# Mutating an antibody against a Tessaracoccus phosphohydrolase

An arginine projects from a helix of a metal-dependent phosphohydrolase from Tessaracoccus, in a site it shares with tryptophans, small side chains and a glycine-rich loop. The binder facing it is an antibody Fv.

Target sequence: MGRPLGRHRLLGGARVVIDGHEVPASVFTSLRQRWAEPHRVYHSASHLADGLKALDRLGGQPIEVLAFWGHDAVHTNTTPDDERASAVVMEDLLAGHLPLSVVEEVRRLILLTAGHSVEPGDDAGARLCDADLSGLGADWEQYARNVQGIRAELPDLSDEGWREGRAKFLAGFLERDRFYSTERGRALWEKQARANLTRELEGLT

Starting antibody: VH: EVQLQQSGTVLARPGASVKMSCEASGYNIRFEFVHWVKQRPGQGLEWIGAILAAAGWTSYIQKFKGKAKLTAVTSTTSVYMELSSLTNEDSAVYYCTLGESSRTLDYWGQGTLVTVSA VL: EIVLTQSPVTLSVTPGDSVSLSCRASRDILIFLHWFQQTSHESPRLLIKYASTPASGIPSRFSGSGSGTDFTLSINSVETEDFGMYFCQQNLGPYVTFGGGTKLEIK

A model of the two together, with the target as the first chain:
Amino acid sequence: MGRPLGRHRLLGGARVVIDGHEVPASVFTSLRQRWAEPHRVYHSASHLADGLKALDRLGGQPIEVLAFWGHDAVHTNTTPDDERASAVVMEDLLAGHLPLSVVEEVRRLILLTAGHSVEPGDDAGARLCDADLSGLGADWEQYARNVQGIRAELPDLSDEGWREGRAKFLAGFLERDRFYSTERGRALWEKQARANLTRELEGLT
Amino acid sequence: EVQLQQSGTVLARPGASVKMSCEASGYNIRFEFVHWVKQRPGQGLEWIGAILAAAGWTSYIQKFKGKAKLTAVTSTTSVYMELSSLTNEDSAVYYCTLGESSRTLDYWGQGTLVTVSA
Amino acid sequence: EIVLTQSPVTLSVTPGDSVSLSCRASRDILIFLHWFQQTSHESPRLLIKYASTPASGIPSRFSGSGSGTDFTLSINSVETEDFGMYFCQQNLGPYVTFGGGTKLEIK
Repeated sequence: MGRPLGRHRLLGGARVVIDGHEVPASVFTSLRQRWAEPHRVYHSASHLADGLKALDRLGGQPIEVLAFWGHDAVHTNTTPDDERASAVVMEDLLAGHLPLSVVEEVRRLILLTAGHSVEPGDDAGARLCDADLSGLGADWEQYARNVQGIRAELPDLSDEGWREGRAKFLAGFLERDRFYSTERGRALWEKQARANLTRELEGLT
Repeated sequence: EVQLQQSGTVLARPGASVKMSCEASGYNIRFEFVHWVKQRPGQGLEWIGAILAAAGWTSYIQKFKGKAKLTAVTSTTSVYMELSSLTNEDSAVYYCTLGESSRTLDYWGQGTLVTVSA
Repeated sequence: EIVLTQSPVTLSVTPGDSVSLSCRASRDILIFLHWFQQTSHESPRLLIKYASTPASGIPSRFSGSGSGTDFTLSINSVETEDFGMYFCQQNLGPYVTFGGGTKLEIK
């Protein structure tokens, strides 16, 4: 008879409760399978881990955690079709388990990650999108590894197509006054992210 | 700096189960992948699997599915591995390890020796 | 499963020699290849992360190179404490694998 070491076993880890409704463990089991898909390099379990950590640092709420789990459920590097399909996956997983208003808010939050454009006063959207963009604020070496991972997820894209599309994305993003919508996200990541994107763009042009 | 302290040597009979622990002293590993690695005497390193407690994430290489089970407690300074249906092939040192990033293994526990004998 | 093949299996050298150890991946793993040293009865020690970045506290005689499928660990002027096992490890994900190891031994 062994000593009981498992009094507080964490069997599911991601226990999310929204308006008194616990999200079923099966939802997270299904989503883990998607995050583990073999084509994923950047948009993999590492991105999920980093984003959940970033949300925790931002004071993210349970619905934002759930939305982050779902926002890349479908990932084929095709925006906004991926985000729309991800929202459908989440609607299907959550139907019958959570109130319709909660399911609709998860859908809304996921769709925001297509463009990361958040209206003033949308605190949930701001925290979710900032967490999704937290990797832009990594030190340069990690930033560069992240970009390499994104490139590897697009094996059919020519090097010139990648260069052109990447430069357009970077230039467009750099035109924003701020990358991050929360005060905390700006304090944590804004300066480094702007340096990283600027440095990468200079190397492409 | 992260220090990982593993539970002590286990002597077991074939068919039994063993549960071993890995504790990060004063460090919250909730958002860290904690990996487990097997090494038989005189042999190489064999990855078993990893756990990310914040995500309820476990992954195992195929050989260890159904053999190893990774868990963590809510406060997440500790993770556990249970090995079931022990055979002589399970006699090894088992390491826990984690990294400064999700893709590196910078810090290693001292290892837990498991000996399975009739 | 991504297979890592290390060569040679054993390398016998005299202290002061410079050596290179090879690791070949069964598919493109970008730069997600790491190198470990294990001396007798100790836990593995991370030497090189991300193909070419030395881990904290690693002597400058150790260096790594390569990307994609072919990777090299170089030891410039082997010292007596360097004898032991060397493993490569990949973490492209979600699964991790190790190479079979190269034993560096005194000639």

All structures and binding outcomes here come from computation, not measurement. Antibody residues are marked HC (heavy chain) or LC (light chain) and numbered sequentially along each chain; unmarked residues are the target's. Each trial modifies, and is compared with, the best design so far.

## Trial 1: HC F31P/G56P

HC Phe31 in CDR-H1 rests on Leu52, Lys53 and Asp56, while the backbone of HC Gly56 in CDR-H2 hydrogen-bonds to Arg32. What do prolines do here?

Prediction: Affinity falls sharply, and no reliable pose emerges. Proline may distort either loop, and it also removes the aromatic ring at HC 31.

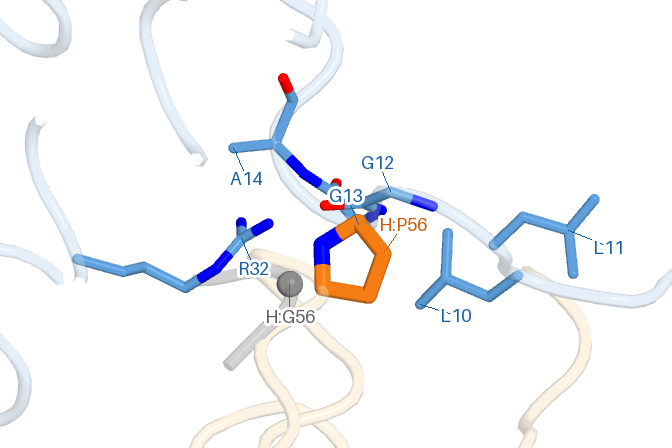
HC G56P, laid onto the earlier pose, near Arg32 and Leu10 to Ala14, with the old side chain gray, the new orange and target residues blue. Here and below, any dashes link polar atoms that lie close in one sampled model; the text counts only contacts that most of the models share.

## Trial 2: HC W57Q/R103H

HC Trp57 lies against Arg32, Trp35, Ala36, Ala45 and Leu48. HC Arg103 in CDR-H3 hydrogen-bonds to Val41's backbone. Can glutamine and histidine stand in?

Prediction: The pair is far inferior by the score, with no dependable pose. Lost nonpolar surface, shorter reach or both could be responsible.

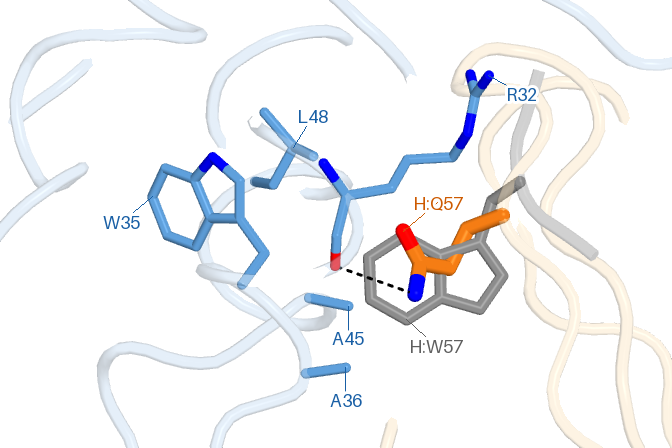
HC W57Q with Arg32, Trp35, Ala36, Ala45 and Leu48.

## Trial 3: HC R103K and LC F32V

HC Arg103 and LC Phe32 of CDR-L1 both contact Val41. How do lysine and valine compare?

Prediction: The variant is predicted to bind much more weakly. The lysine only grazes Ser46, the valine finds no lasting partner, and LC Leu92 also leaves Val41. Keeping the positive charge seems insufficient to hold this loop.

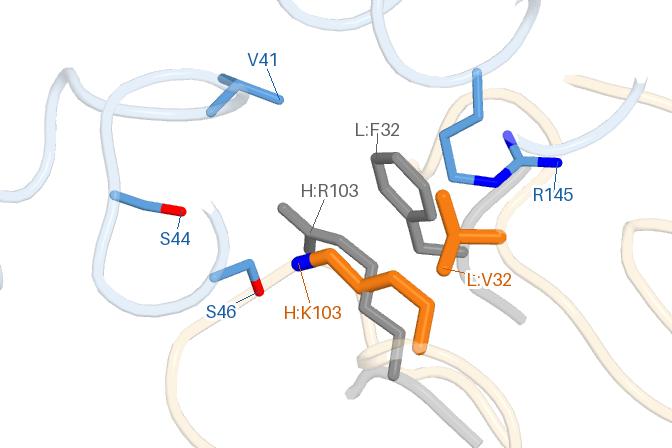
HC R103K and LC F32V with Val41, Ser44, Ser46 and Arg145.

## Trial 4: HC A53L

HC Ala53 in CDR-H2 just brushes Leu10. Does a larger hydrophobic residue matter?

Prediction: The score is essentially unchanged, and alanine stays. Leucine merely brushes Leu11 instead, probably burying little extra surface.

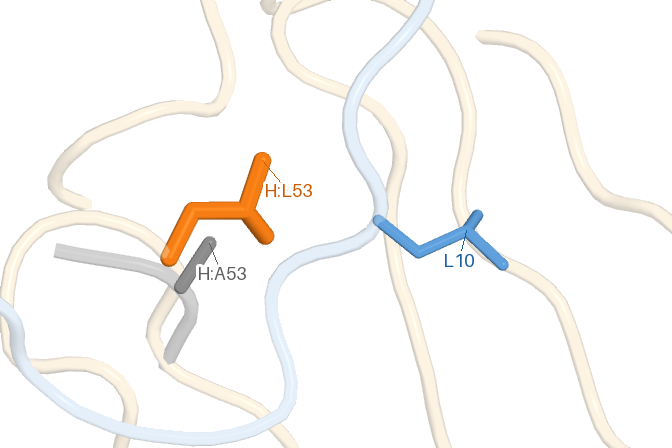
HC A53L beside Leu10.

## Trial 5: HC A55W

HC Ala55 sits against Trp69, its backbone hydrogen-bonded to Arg32. What happens with tryptophan?

Prediction: The mutation is computed to be strongly unfavorable. Yet the ring contacts Ala14, Val16, Leu52, Val65 and Trp69, and the backbone bonds to both Ala14 and Arg32. These contacts don't explain the loss, though HC Trp57 leaving Ala36 may signal crowding.

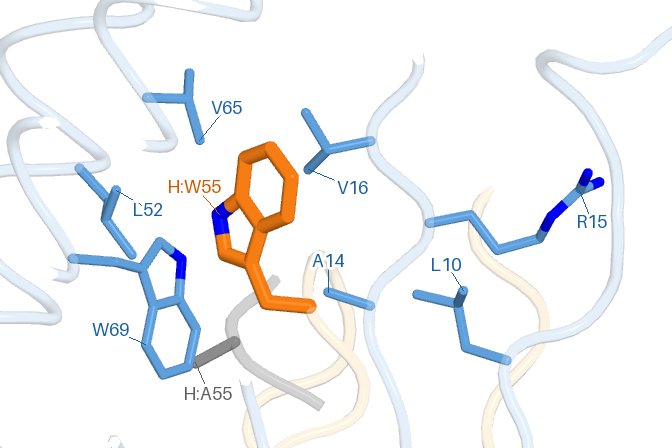
HC A55W among Ala14, Val16, Leu52, Val65 and Trp69.

## Trial 6: HC F31L and LC L92E

HC Phe31 covers Leu52, Lys53 and Asp56, and LC Leu92 in CDR-L3 touches Val41. What follows from leucine and glutamate, respectively?

Prediction: Affinity drops steeply, and the pose is uncertain. Leucine may cover the helix less well, or the charge may suit Val41 poorly.

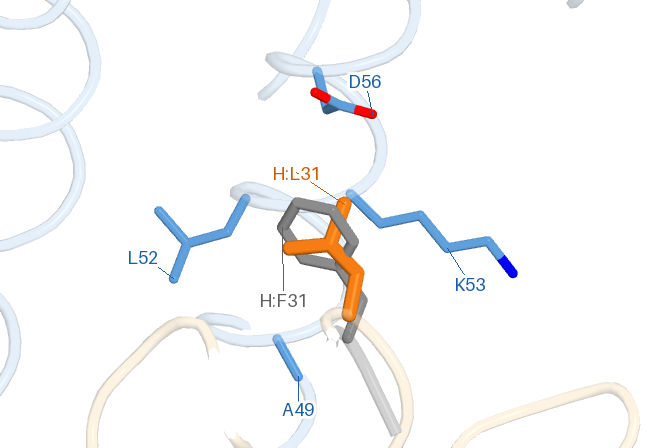
HC F31L with Ala49, Leu52, Lys53 and Asp56.

## Trial 7: HC A55Q/W57E

HC Ala55 meets Trp69 and Arg32, and HC Trp57 spans the patch around Ala36 and Ala45. How do polar replacements fare?

Prediction: They are expected to reduce affinity greatly, leaving no trustworthy pose. Burying polar groups against this largely nonpolar surface is probably costly.

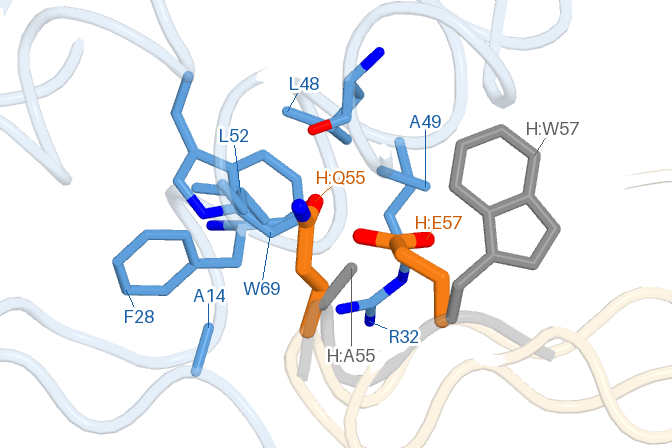
HC A55Q/W57E, laid onto the earlier pose, near Arg32, Leu48, Leu52 and Trp69.

## Trial 8: HC S101D and LC P94I

HC Ser101 in CDR-H3 has no stable target contact, and LC Pro94 in CDR-L3 grazes Ala36. What do aspartate and isoleucine bring?

Prediction: Affinity rises, and both mutations carry forward. HC Asp101 forms a salt bridge with Arg145, while LC Ile94 lightly touches Ala36 and Ala45. LC Leu92 loses Val41. The charge pairing is a plausible cause, but neither mutation is tested alone.

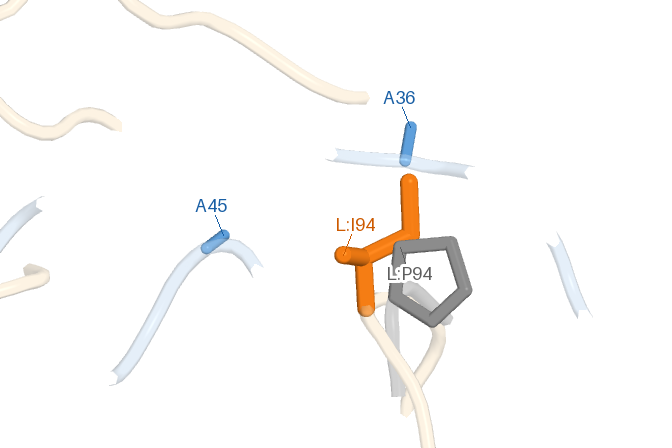
LC P94I beside Ala36 and Ala45.

## Trial 9: HC G56D

HC Gly56 bonds to Arg32 through its backbone. What does an acidic side chain add?

Prediction: The score holds about level, so glycine remains. Aspartate lies against Gly13 and Ala14 without pairing with Arg32, perhaps trading the backbone bond for comparable packing.

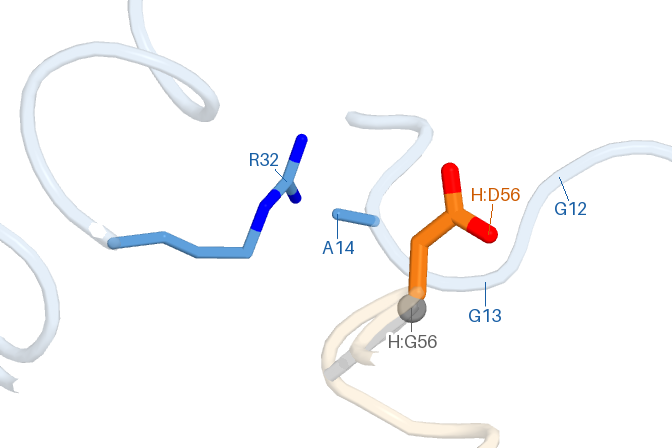
HC G56D with Gly12, Gly13, Ala14 and Arg32.

## Trial 10: HC R30F/G56T

HC Arg30 in CDR-H1 has no steady partner, and HC Gly56 bonds to Arg32. How do phenylalanine and threonine do?

Prediction: This design is inferior by the score. Phenylalanine hardly reaches Arg9. Threonine keeps the Arg32 bond, lies along Gly12 to Ala14 and hydrogen-bonds to Ala14's backbone. The contacts offer no clear explanation.

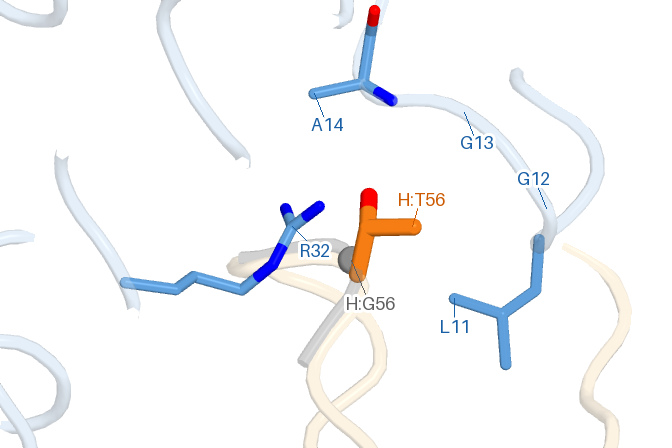
HC G56T with Leu11 to Ala14 and Arg32.

## Trial 11: HC E32W/G56Y

HC Glu32 forms a salt bridge with Lys53, and HC Gly56 bonds to Arg32. What if both become aromatic?

Prediction: Binding is modelled as weaker. Tryptophan only leans on Lys53. Tyrosine spreads over Leu11 and Gly13 to Arg15, but HC Ala55 loses its Arg32 bond and HC Trp57 leaves Ala36. The missing salt bridge or a nudged CDR-H2 could be the cost.

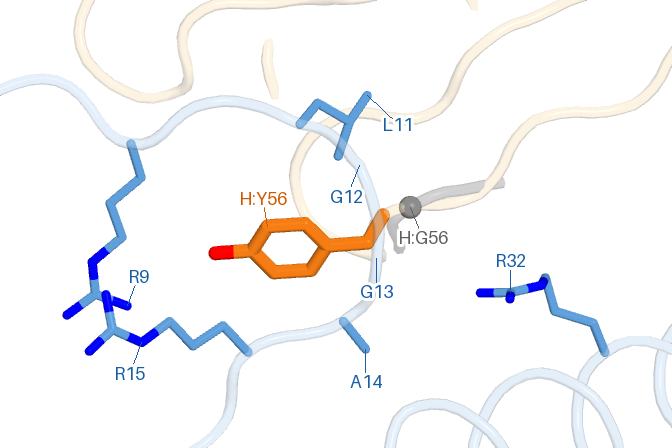
HC G56Y with Arg9, Leu11 to Arg15 and Arg32.

## Trial 12: HC S102H

HC Ser102 in CDR-H3 touches and hydrogen-bonds to Ser46. What changes with histidine?

Prediction: The variant is predicted to bind more tightly and becomes the best design so far. Histidine rests on Ser46 and Ala49 and hydrogen-bonds to Asp50. Its ring probably supplies both packing and the reach that serine lacks.

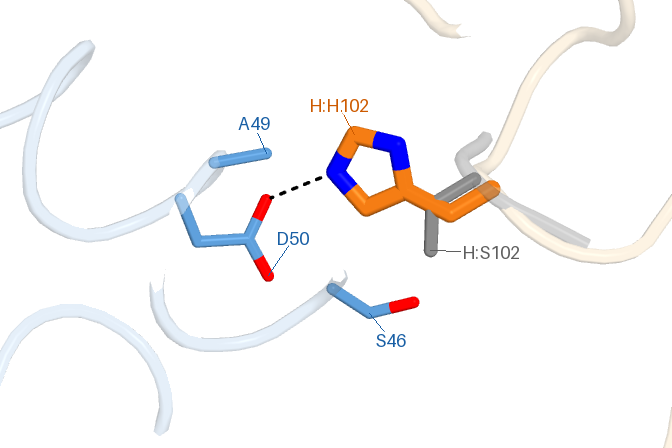
HC S102H with Ser46, Ala49 and Asp50.

## Trial 13: HC G56D

HC Gly56 now only skims Gly12 to Ala14 and Arg32. How does aspartate fare in this setting?

Prediction: There is no appreciable change, and glycine is kept. Aspartate contacts Ala14, again without a salt bridge.

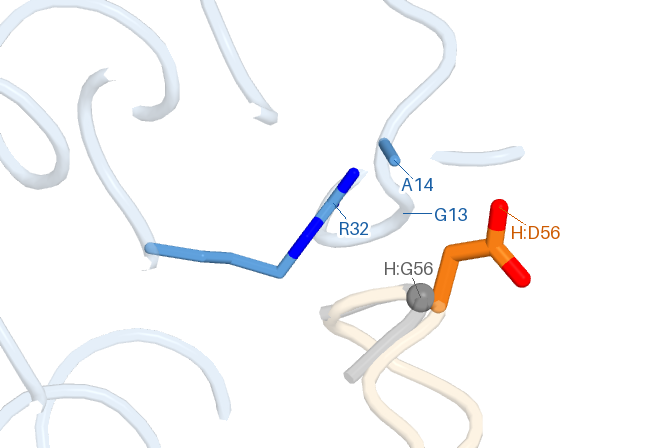
HC G56D with Gly13, Ala14 and Arg32.

## Trial 14: HC H102S and LC I31K

HC His102 engages Ser46, Ala49 and Asp50, while LC Ile31 in CDR-L1 lies against Arg145. What do serine and lysine do?

Prediction: Affinity falls. Serine bonds to Ser46 again but misses Asp50, undoing the previous gain. Lysine makes no lasting contact, possibly repelled by Arg145, though its own effect is unclear.

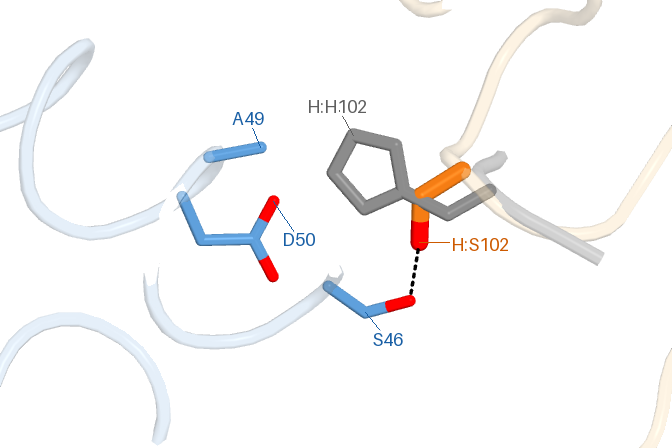
HC H102S with Ser46, Ala49 and Asp50.

## Trial 15: HC A55D and LC Y50L

HC Ala55 contacts Arg32 and Trp69, and LC Tyr50 in CDR-L2 rests on Arg145. Do aspartate and leucine suit these arginines?

Prediction: The combination is computed to be highly unfavorable. Aspartate does form a salt bridge with Arg32, and leucine still touches Arg145. However, HC Arg103 loses Val41 and approaches the like-charged Arg145. That repulsion, or a charge against Trp69, may outweigh the new bridge.

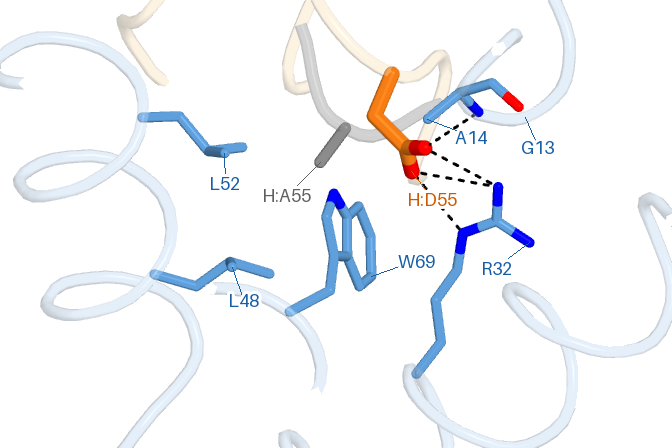
HC A55D with Gly13, Ala14, Arg32, Leu48, Leu52 and Trp69.

## Trial 16: HC F31D/F33I

HC Phe31 lies on Leu52, Lys53 and Asp56, and HC Phe33 on Ala45. How do aspartate and isoleucine compare?

Prediction: The variant is far inferior by the score. The pose shifts, leaving aspartate grazing Ala49 and isoleucine grazing Ala45 and Ser46. The HC Glu32 bridge to Lys53 breaks, suggesting that one or both rings help seat the antibody.

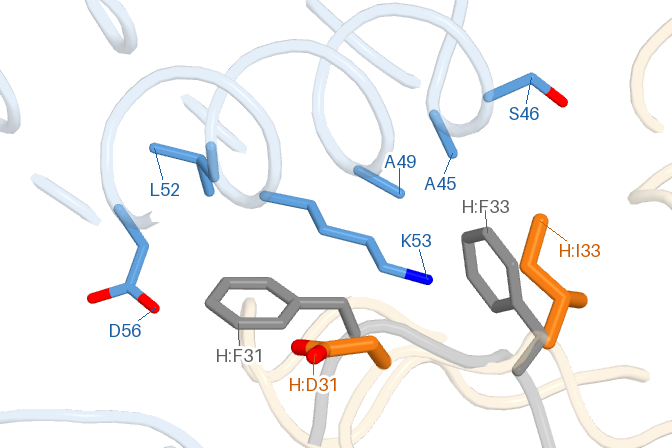
HC F31D/F33I with Ala45, Ser46, Ala49, Leu52, Lys53 and Asp56.

## Trial 17: HC W57F and LC I31T

HC Trp57 covers Arg32, Trp35, Ala36, Ala45 and Leu48, and LC Ile31 touches Arg145. What do phenylalanine and threonine offer?

Prediction: Together they are expected to enhance affinity, and both are kept. Phenylalanine retains Arg32, Ala36 and Ala45, threonine hydrogen-bonds to Gln148, and LC Phe32 moves from Val41 to Arg145. A smaller ring apparently suffices, though either mutation could drive the gain.

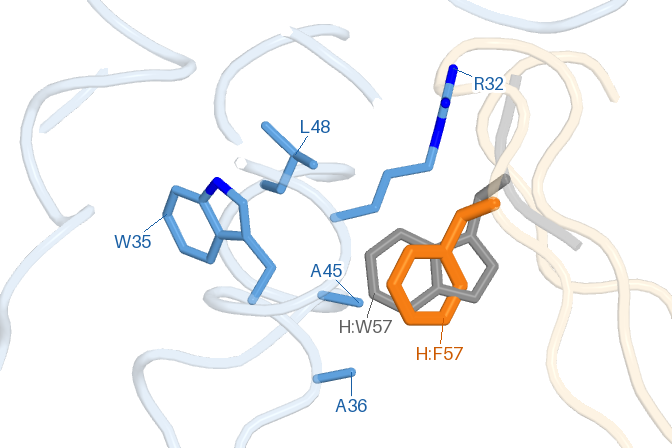
HC W57F with Arg32, Trp35, Ala36, Ala45 and Leu48.

## The final design

The best design overall carries HC W57F/S101D/S102H and LC I31T/P94I. It is far superior to the start by the score, with a confidently modelled interface.

Final sequence: VH: EVQLQQSGTVLARPGASVKMSCEASGYNIRFEFVHWVKQRPGQGLEWIGAILAAAGFTSYIQKFKGKAKLTAVTSTTSVYMELSSLTNEDSAVYYCTLGEDHRTLDYWGQGTLVTVSA VL: EIVLTQSPVTLSVTPGDSVSLSCRASRDILTFLHWFQQTSHESPRLLIKYASTPASGIPSRFSGSGSGTDFTLSINSVETEDFGMYFCQQNLGIYVTFGGGTKLEIK

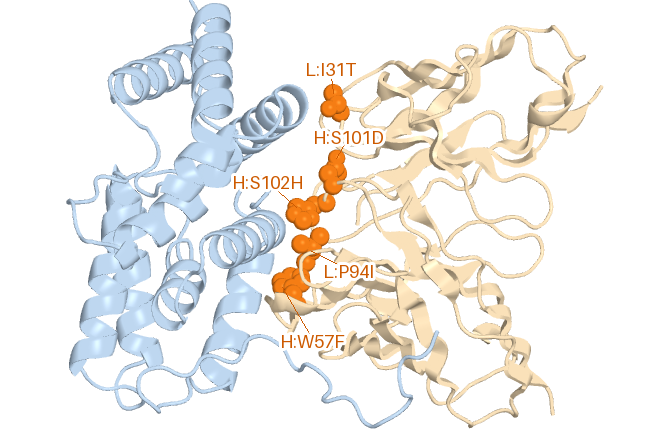
The final complex, target pale blue and antibody pale orange, with mutated side chains as orange spheres.

## What this target wants

The predictions favor aromatic rings against the helices: HC Phe31 on Leu52 and Lys53, HC Phe33 on Ala45, and HC Phe57 on Arg32, Ala36 and Ala45. LC Phe32 and LC Tyr50 lie against Arg145.

Around that packing, they favor well-placed polar partners: HC Glu32 for Lys53, HC Asp101 for Arg145, HC Arg103 for Val41's backbone, LC Thr31 for Gln148 and HC His102 for Asp50. Only the histidine's benefit is shown in isolation.

HC 55 is best kept small, and neither leucine at HC 53 nor aspartate at HC 56 gains anything. The predictions argue against bulk at HC 55 and, on evidence from paired mutations, against polar residues at HC 55 and HC 57 or replacing HC Phe31 and HC Arg103. Extra contacts alone do not ensure tighter predicted binding.